Single-residue swaps in a nanobody against a four helix bundle protein

The target is a four helix bundle protein: MQNEKEKFKKDFIKRLISFSLRTLDFCKIDTKDRRLWVVINQLIRSATSIGANVVEAKSSSSRRDYIKFFEIALKSANETKYWLILIKELVSDKNKAEELLAEVDEISKIIGSSVLTLKGKK

The starting nanobody, numbered sequentially along its chain, is: EVQLVESGGGLVQPGGSLTLSCAASGFTLDLNIAAWYRQAPGKKRELVAAIFDNGATMYMDSVKGRFTISRDNAKNSVYLQMNSLRAEDTAVYYCARVRHIMSDDASWGQGTLVTVSS

In silico complex, binder last:
Amino acid sequence: MQNEKEKFKKDFIKRLISFSLRTLDFCKIDTKDRRLWVVINQLIRSATSIGANVVEAKSSSSRRDYIKFFEIALKSANETKYWLILIKELVSDKNKAEELLAEVDEISKIIGSSVLTLKGKK
Amino acid sequence: EVQLVESGGGLVQPGGSLTLSCAASGFTLDLNIAAWYRQAPGKKRELVAAIFDNGATMYMDSVKGRFTISRDNAKNSVYLQMNSLRAEDTAVYYCARVRHIMSDDASWGQGTLVTVSS
């Protein structure tokens, strides 16, 4: 009953991959608005960085590097919130941007809680 | 000693509702992740829902909108409200405690059976 050690992490990583894929799909916006193009490029970089850094944490050989990758993932999540807020103001159909914003807000809370636990601050 | 005791399982019709409860003893849930997993016959155990110490939640896709995880720290308990139940929800449901999202360790309860059948 207690042999599925990595099951919780695997489910969290699946959620991060799903968020990245949903964000990439959202970014197929065909627009001539160059401001939106700039925000889209930044959003793609920051959103995909969340999962990439959590996966990098799995490969860390030290606790300090492990925590550092989680901190980078948290920064990337907070940056992603900002780009989604901007893109929401630039598009007419705000619904998909709001869905992604709600998801990354939850992701940032989850990562933030774990960073505090790993650093012994709670 | 760390213990998690599930209750509230039973037989229910499709479309019905159940509330699962998990009482923790030997530790306080308030700084931990509480989770519900389920295992159907012949299948691997899968995460159903989790609730973090700060109130953030995770749900598997097939239960979003139908199931709600909650916690009552004063009673050292976690709950799973299960609505609009389907035959595919039939499983043994396990309560688990996880310290953080990348923990190798979890504490498990003994499970409670939920059967969704006409």

All structures and binding effects here are computed predictions that experiments would have to confirm.

The first design makes the swap R99Y in CDR3, where the arginine only grazes target Thr117. The binder is predicted to be neither tighter nor looser, so the starting sequence remains the current lead. The tyrosine rests against Thr117, but binder Ile101 stops packing against target Ser114, and the two changes may cancel.

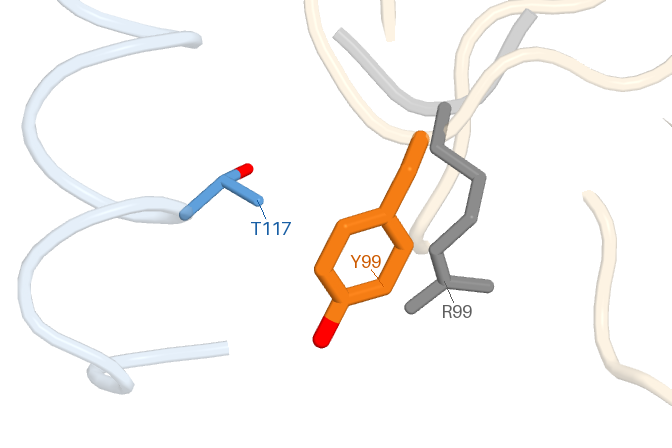
R99Y beside target Thr117, with the old side chain in gray, the new one in orange and the target in blue. Throughout, dashed lines are the polar contacts of just the one model drawn; the text counts only contacts that most of the models share.

I101E replaces a CDR3 isoleucine that touches target Phe8, Phe12, Phe70, Ile110 and Ser114, with a backbone hydrogen bond to the serine. Predicted affinity declines from the current lead. The variant cannot be placed reliably, probably because a carboxylate is costly to bury among nonpolar groups.

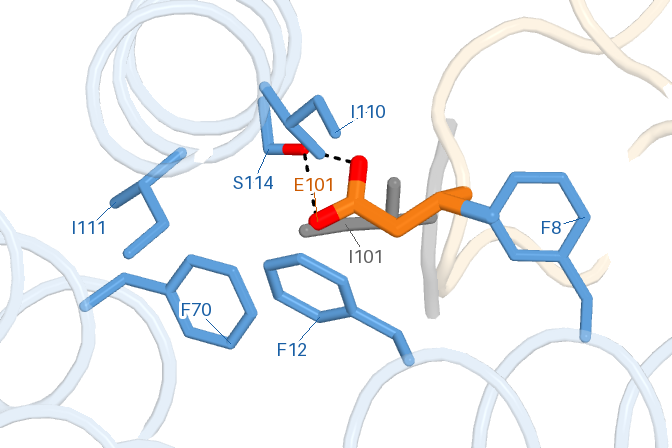
I101E with target Phe8, Phe12, Phe70, Ile110 and Ser114.

S103F enlarges a CDR3 serine that brushes target Lys5 and Lys9. The modelled interaction keeps about the same strength, and the swap is left behind. The ring reaches target Tyr66 and Leu118, a gain perhaps offset as binder Ile101 loses target Phe70, Ile110 and its hydrogen bond to Ser114.

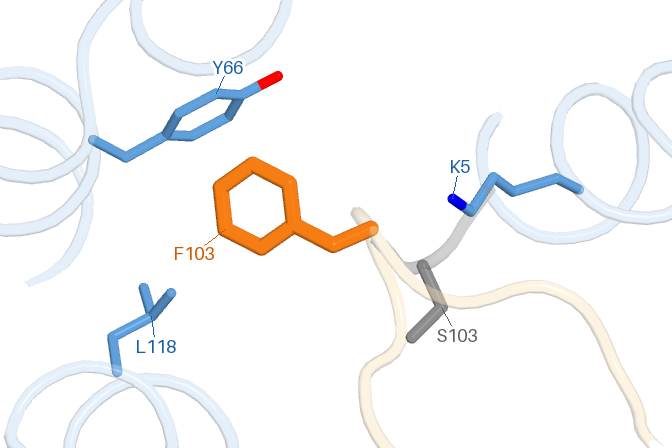
S103F with target Lys5, Tyr66 and Leu118.

I101V trims one carbon from the isoleucine lying against the target's phenylalanines and Ile110. There is reason to expect much stronger binding, and this design becomes the current lead. Valine keeps target Phe8, Phe12 and Phe70 while giving up Ile110 and Ser114. In CDR2, Asn54 and Ala56 now meet target Lys109 and Ile110, respectively. The smaller side chain may fit the aromatic cluster with less strain.

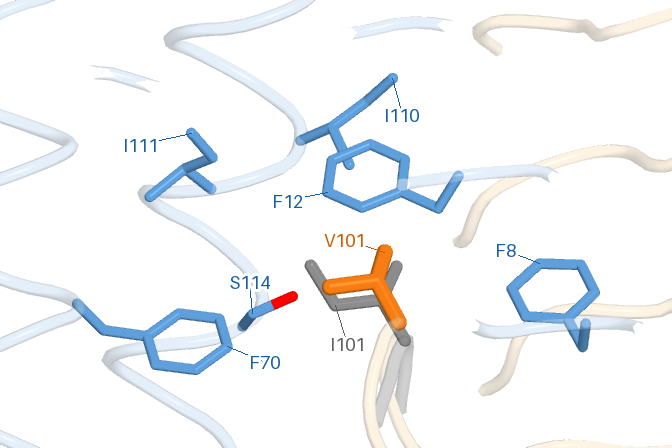
I101V with target Phe8, Phe12, Phe70, Ile110 and Ser114.

V101Q puts an amide where valine meets those phenylalanines. Predicted binding is far down against the current lead. No dependable pose emerges, and the likely reason, as with glutamate, is a polar group shedding water without finding hydrogen-bond partners.

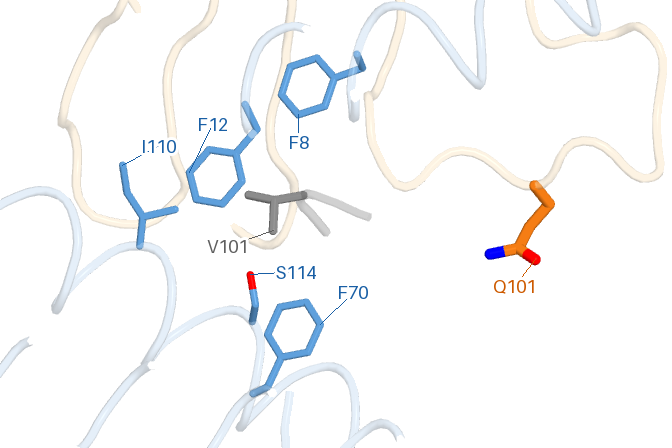
V101Q laid onto the earlier design's pose, with target Phe8, Phe12 and Phe70.

S103M exchanges the serine near target Lys5 and Lys9 for a long, flexible side chain. The binder is predicted to be looser than the current lead. Methionine only skims target Leu118, while binder Asp104 loses its salt bridge to target Lys9 and binder His100 leaves target Tyr66. The cost seems to lie in unsettling these neighbours.

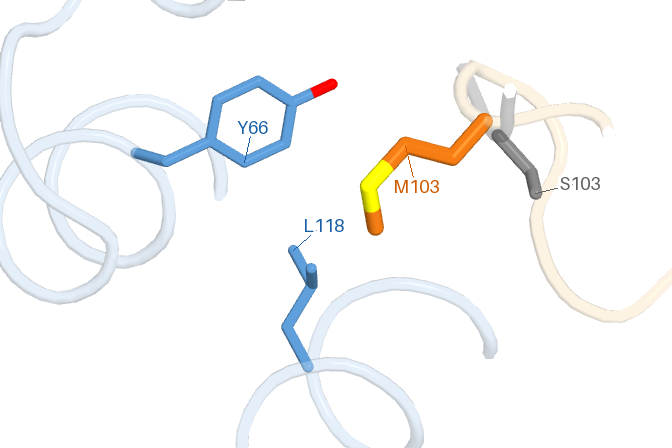
S103M with target Tyr66 and Leu118.

V101F introduces a ring where valine touches target Phe8, Phe12 and Phe70. Computed affinity falls steeply from the current lead. The ring contacts target Phe8, Phe12 and Ile110 but misses Phe70, and binder Ile33, Leu47 and Met58 lose contacts with target Phe8, Asp11 and Arg15, respectively. Even a nonpolar side chain can apparently be too bulky here.

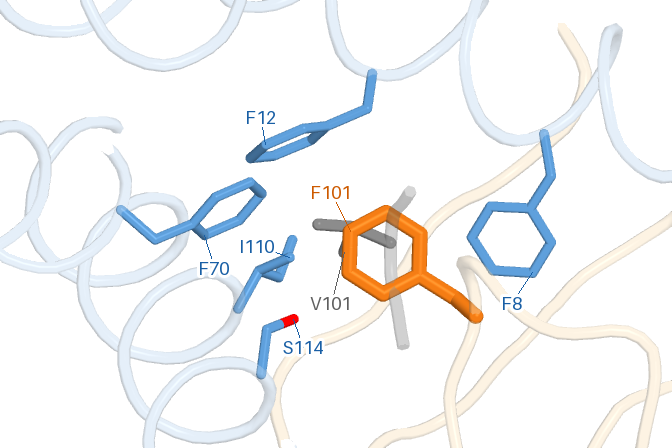
V101F with target Phe8, Phe12, Phe70 and Ile110.

A106W changes a CDR3 alanine that has no lasting contact with the target. The modelled interaction gains strength, and this design, which retains Val101, becomes the current lead. Tryptophan lies against target Glu4, Lys5 and Phe8. An indole can cover both an aromatic ring and the carbon stems of charged residues, which plausibly outweighs the lost salt bridge between binder Asp53 and target Lys122.

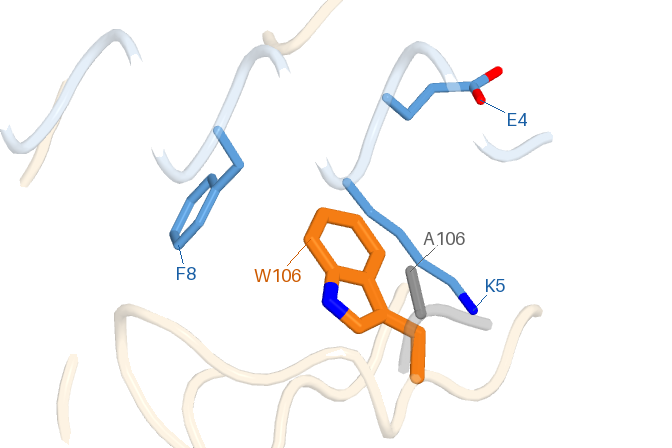
A106W with target Glu4, Lys5 and Phe8.

M102F alters a CDR3 methionine that touches target Lys9, Ile13, Val54, Lys58 and Phe70 and makes a backbone hydrogen bond to Tyr66. Binding is expected to be much weaker than in the current lead. Phenylalanine reaches all the same residues, but the hydrogen bond disappears, and binder Ile33 and Val101 part from target Phe8 and Ile110, respectively. A rigid ring may force its surroundings to shift where methionine can bend.

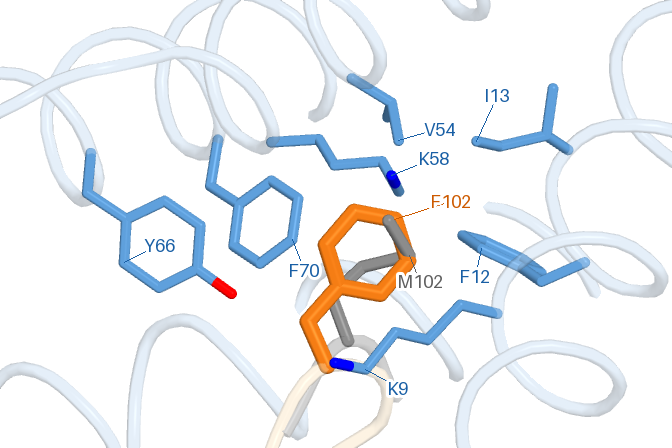
M102F with target Lys9, Ile13, Val54, Lys58, Tyr66 and Phe70.

M102D replaces the same extensively packed methionine with a short acid. Predicted binding is about level, and the current lead keeps Met102. Aspartate forms a salt bridge with target Lys58 and both touches and hydrogen-bonds to target Tyr66. These polar interactions appear to repay the lost packing.

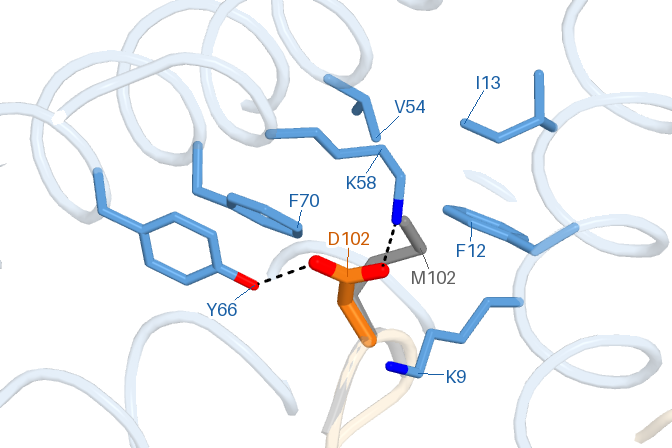
M102D with target Lys9, Ile13, Val54, Lys58, Tyr66 and Phe70.

H100G removes a CDR3 side chain that rests on target Tyr66, Ser114, Thr117 and Leu118. The prediction is a far looser binder than the current lead. Glycine retains only faint contact with Ser114 and Thr117. Losing the ring's packing probably explains the drop, and a more mobile loop may add to it.

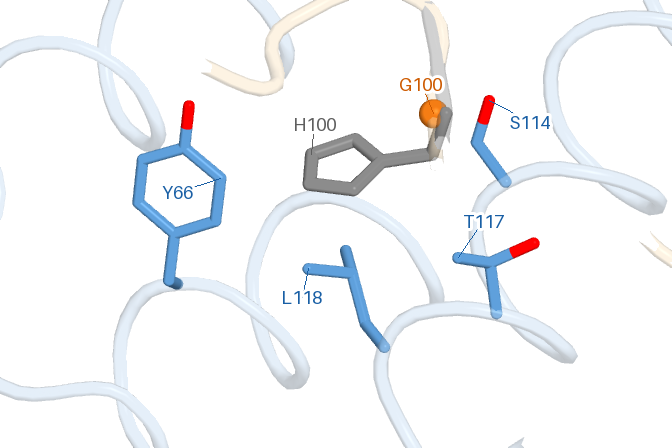
H100G with target Tyr66, Ser114, Thr117 and Leu118.

V101L lengthens the valine, which in the current lead touches target Phe12, Phe70 and Ile110 and hydrogen-bonds through its backbone to Ser114. Predicted affinity declines. Leucine keeps that bond and trades Ile110 for Phe8, while binder His100 and Met102 lose target Tyr66 and Ile13, respectively. Along with isoleucine and phenylalanine, this suggests a site sized for valine.

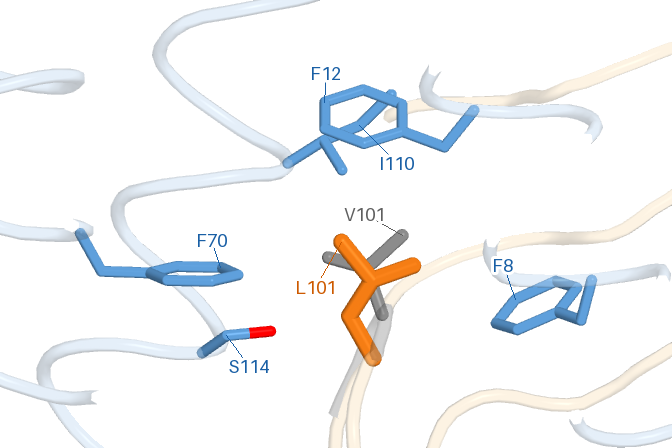
V101L with target Phe8, Phe12, Phe70, Ile110 and Ser114.

D104W replaces a CDR3 aspartate that has a salt bridge to target Lys9 and a backbone hydrogen bond to Lys5, and also sits near the like-charged Glu6. The computed interaction loses a great deal of strength against the current lead. The variant has no trustworthy pose, but losing the salt bridge and adding bulk presumably outweigh any relief from repulsion.

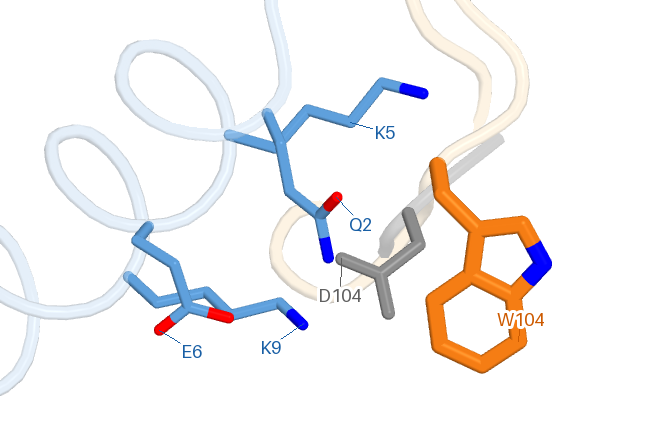
D104W with target Gln2, Lys5, Glu6 and Lys9.

A56R places a positive charge in CDR2, where alanine touches target Ile110. There is reason to expect neither stronger nor weaker binding, so the current lead stands. Arginine forms a salt bridge with target Glu106, but binder Val101 loses target Phe70 and its hydrogen bond to Ser114. The new ion pair may do no more than balance such losses.

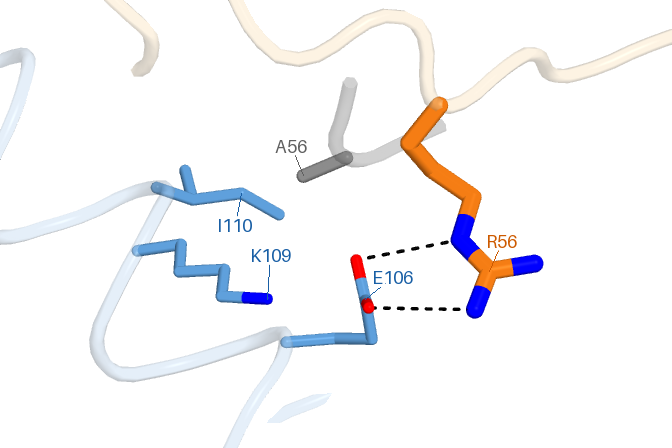
A56R with target Glu106, Lys109 and Ile110.

A56G removes the methyl group with which that alanine meets target Ile110. Predicted binding goes up, and Gly56 joins Val101 and Trp106 in the current lead. Glycine itself hardly reaches target Glu106, but binder Asn54 gains a hydrogen bond to that glutamate, and framework Arg45 meets target Met1. The benefit is probably indirect, with glycine letting CDR2 settle differently.

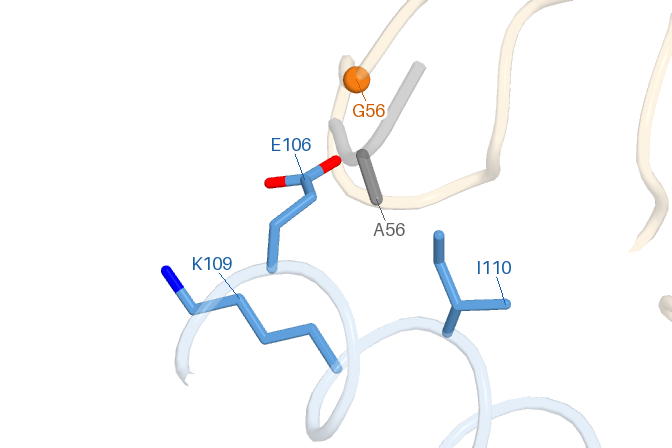
A56G with target Glu106, Lys109 and Ile110.

W106I substitutes a branched aliphatic side chain for the indole on target Glu4, Lys5 and Phe8. The binder is predicted to be much looser than the current lead. Isoleucine makes only glancing contact with target Glu6 and Phe8, and framework Tyr37 loses target Glu4. Hydrophobicity without the indole's reach seems insufficient.

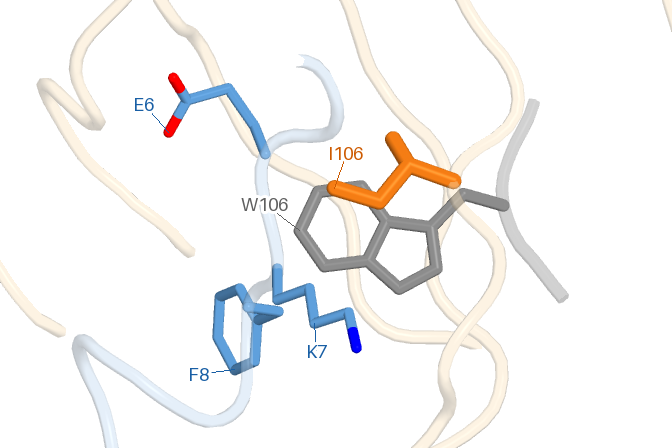
W106I, with the old binder laid onto the new pose, beside target Glu6, Lys7 and Phe8.

W106K exchanges the same tryptophan, next to the target's acidic Glu4, for a long basic residue. Computed affinity drops sharply from the current lead. Lysine hydrogen-bonds to the backbone of Glu4 without forming a salt bridge, and binder Tyr37 and Arg45 stop packing against that residue. Such a bond appears to be a poor substitute for a broad ring.

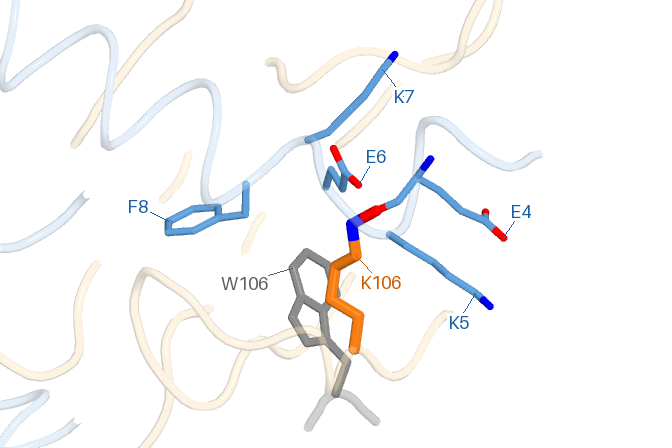
W106K with target Glu4, Lys5, Glu6, Lys7 and Phe8.

F52I changes a CDR2 phenylalanine that leans on target Ile110. The modelled interaction loses strength against the current lead. Isoleucine keeps Ile110 and adds target Lys109, so its own contacts do not explain the decline. The cause may lie elsewhere, since the binder's Asn54 hydrogen bond and Arg45 contact that arrived with Gly56 both disappear.

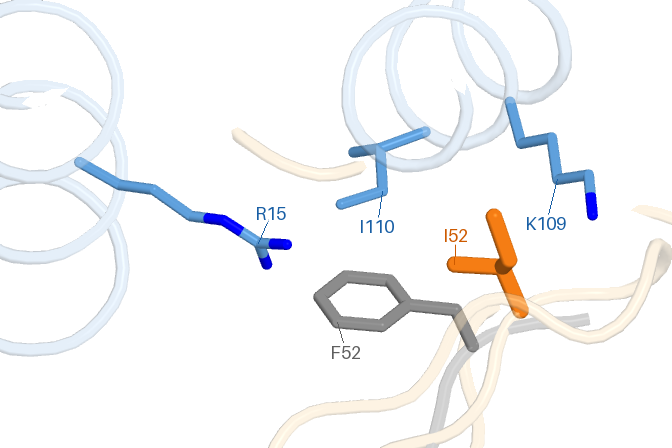
F52I with target Arg15, Lys109 and Ile110.

The best design of the series carries I101V, A106W and A56G, and is predicted to bind far more strongly than the start: EVQLVESGGGLVQPGGSLTLSCAASGFTLDLNIAAWYRQAPGKKRELVAAIFDNGGTMYMDSVKGRFTISRDNAKNSVYLQMNSLRAEDTAVYYCARVRHVMSDDWSWGQGTLVTVSS

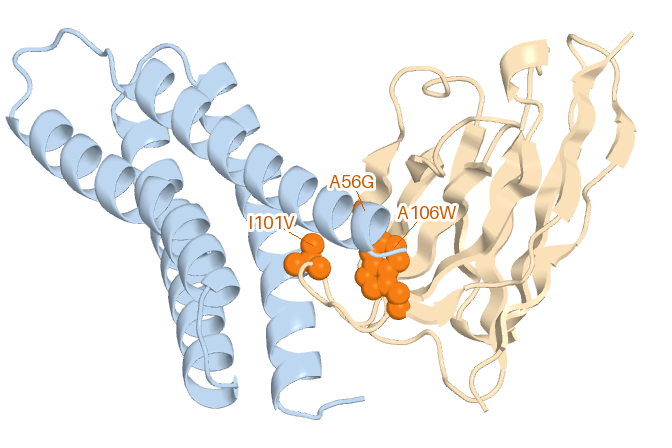
The final complex, with the target in pale blue, the binder in pale orange and the side chains that differ from the start as orange spheres.

The predictions favor a binder that holds this target's helices mainly through CDR3. Binder position 101 does best with compact, nonpolar valine against target Phe12, Phe70 and Ile110. The His100 ring covers target Tyr66, Ser114, Thr117 and Leu118, the Asp104 carboxylate pairs with target Lys9, and the broad Trp106 spans target Glu4, Lys5 and Phe8. Binder position 102 accepts either flexible methionine or an aspartate that pairs with target Lys58. In CDR2, phenylalanine at 52 and glycine at 56 are preferred.

The predictions disfavor polar or larger residues at binder position 101, phenylalanine at 102, glycine at 100, tryptophan at 104 and smaller replacements for Trp106. Enlarging binder residues 99, 103 or 56 brings no predicted gain in the swaps tried, so each new contact is best weighed against those lost around it.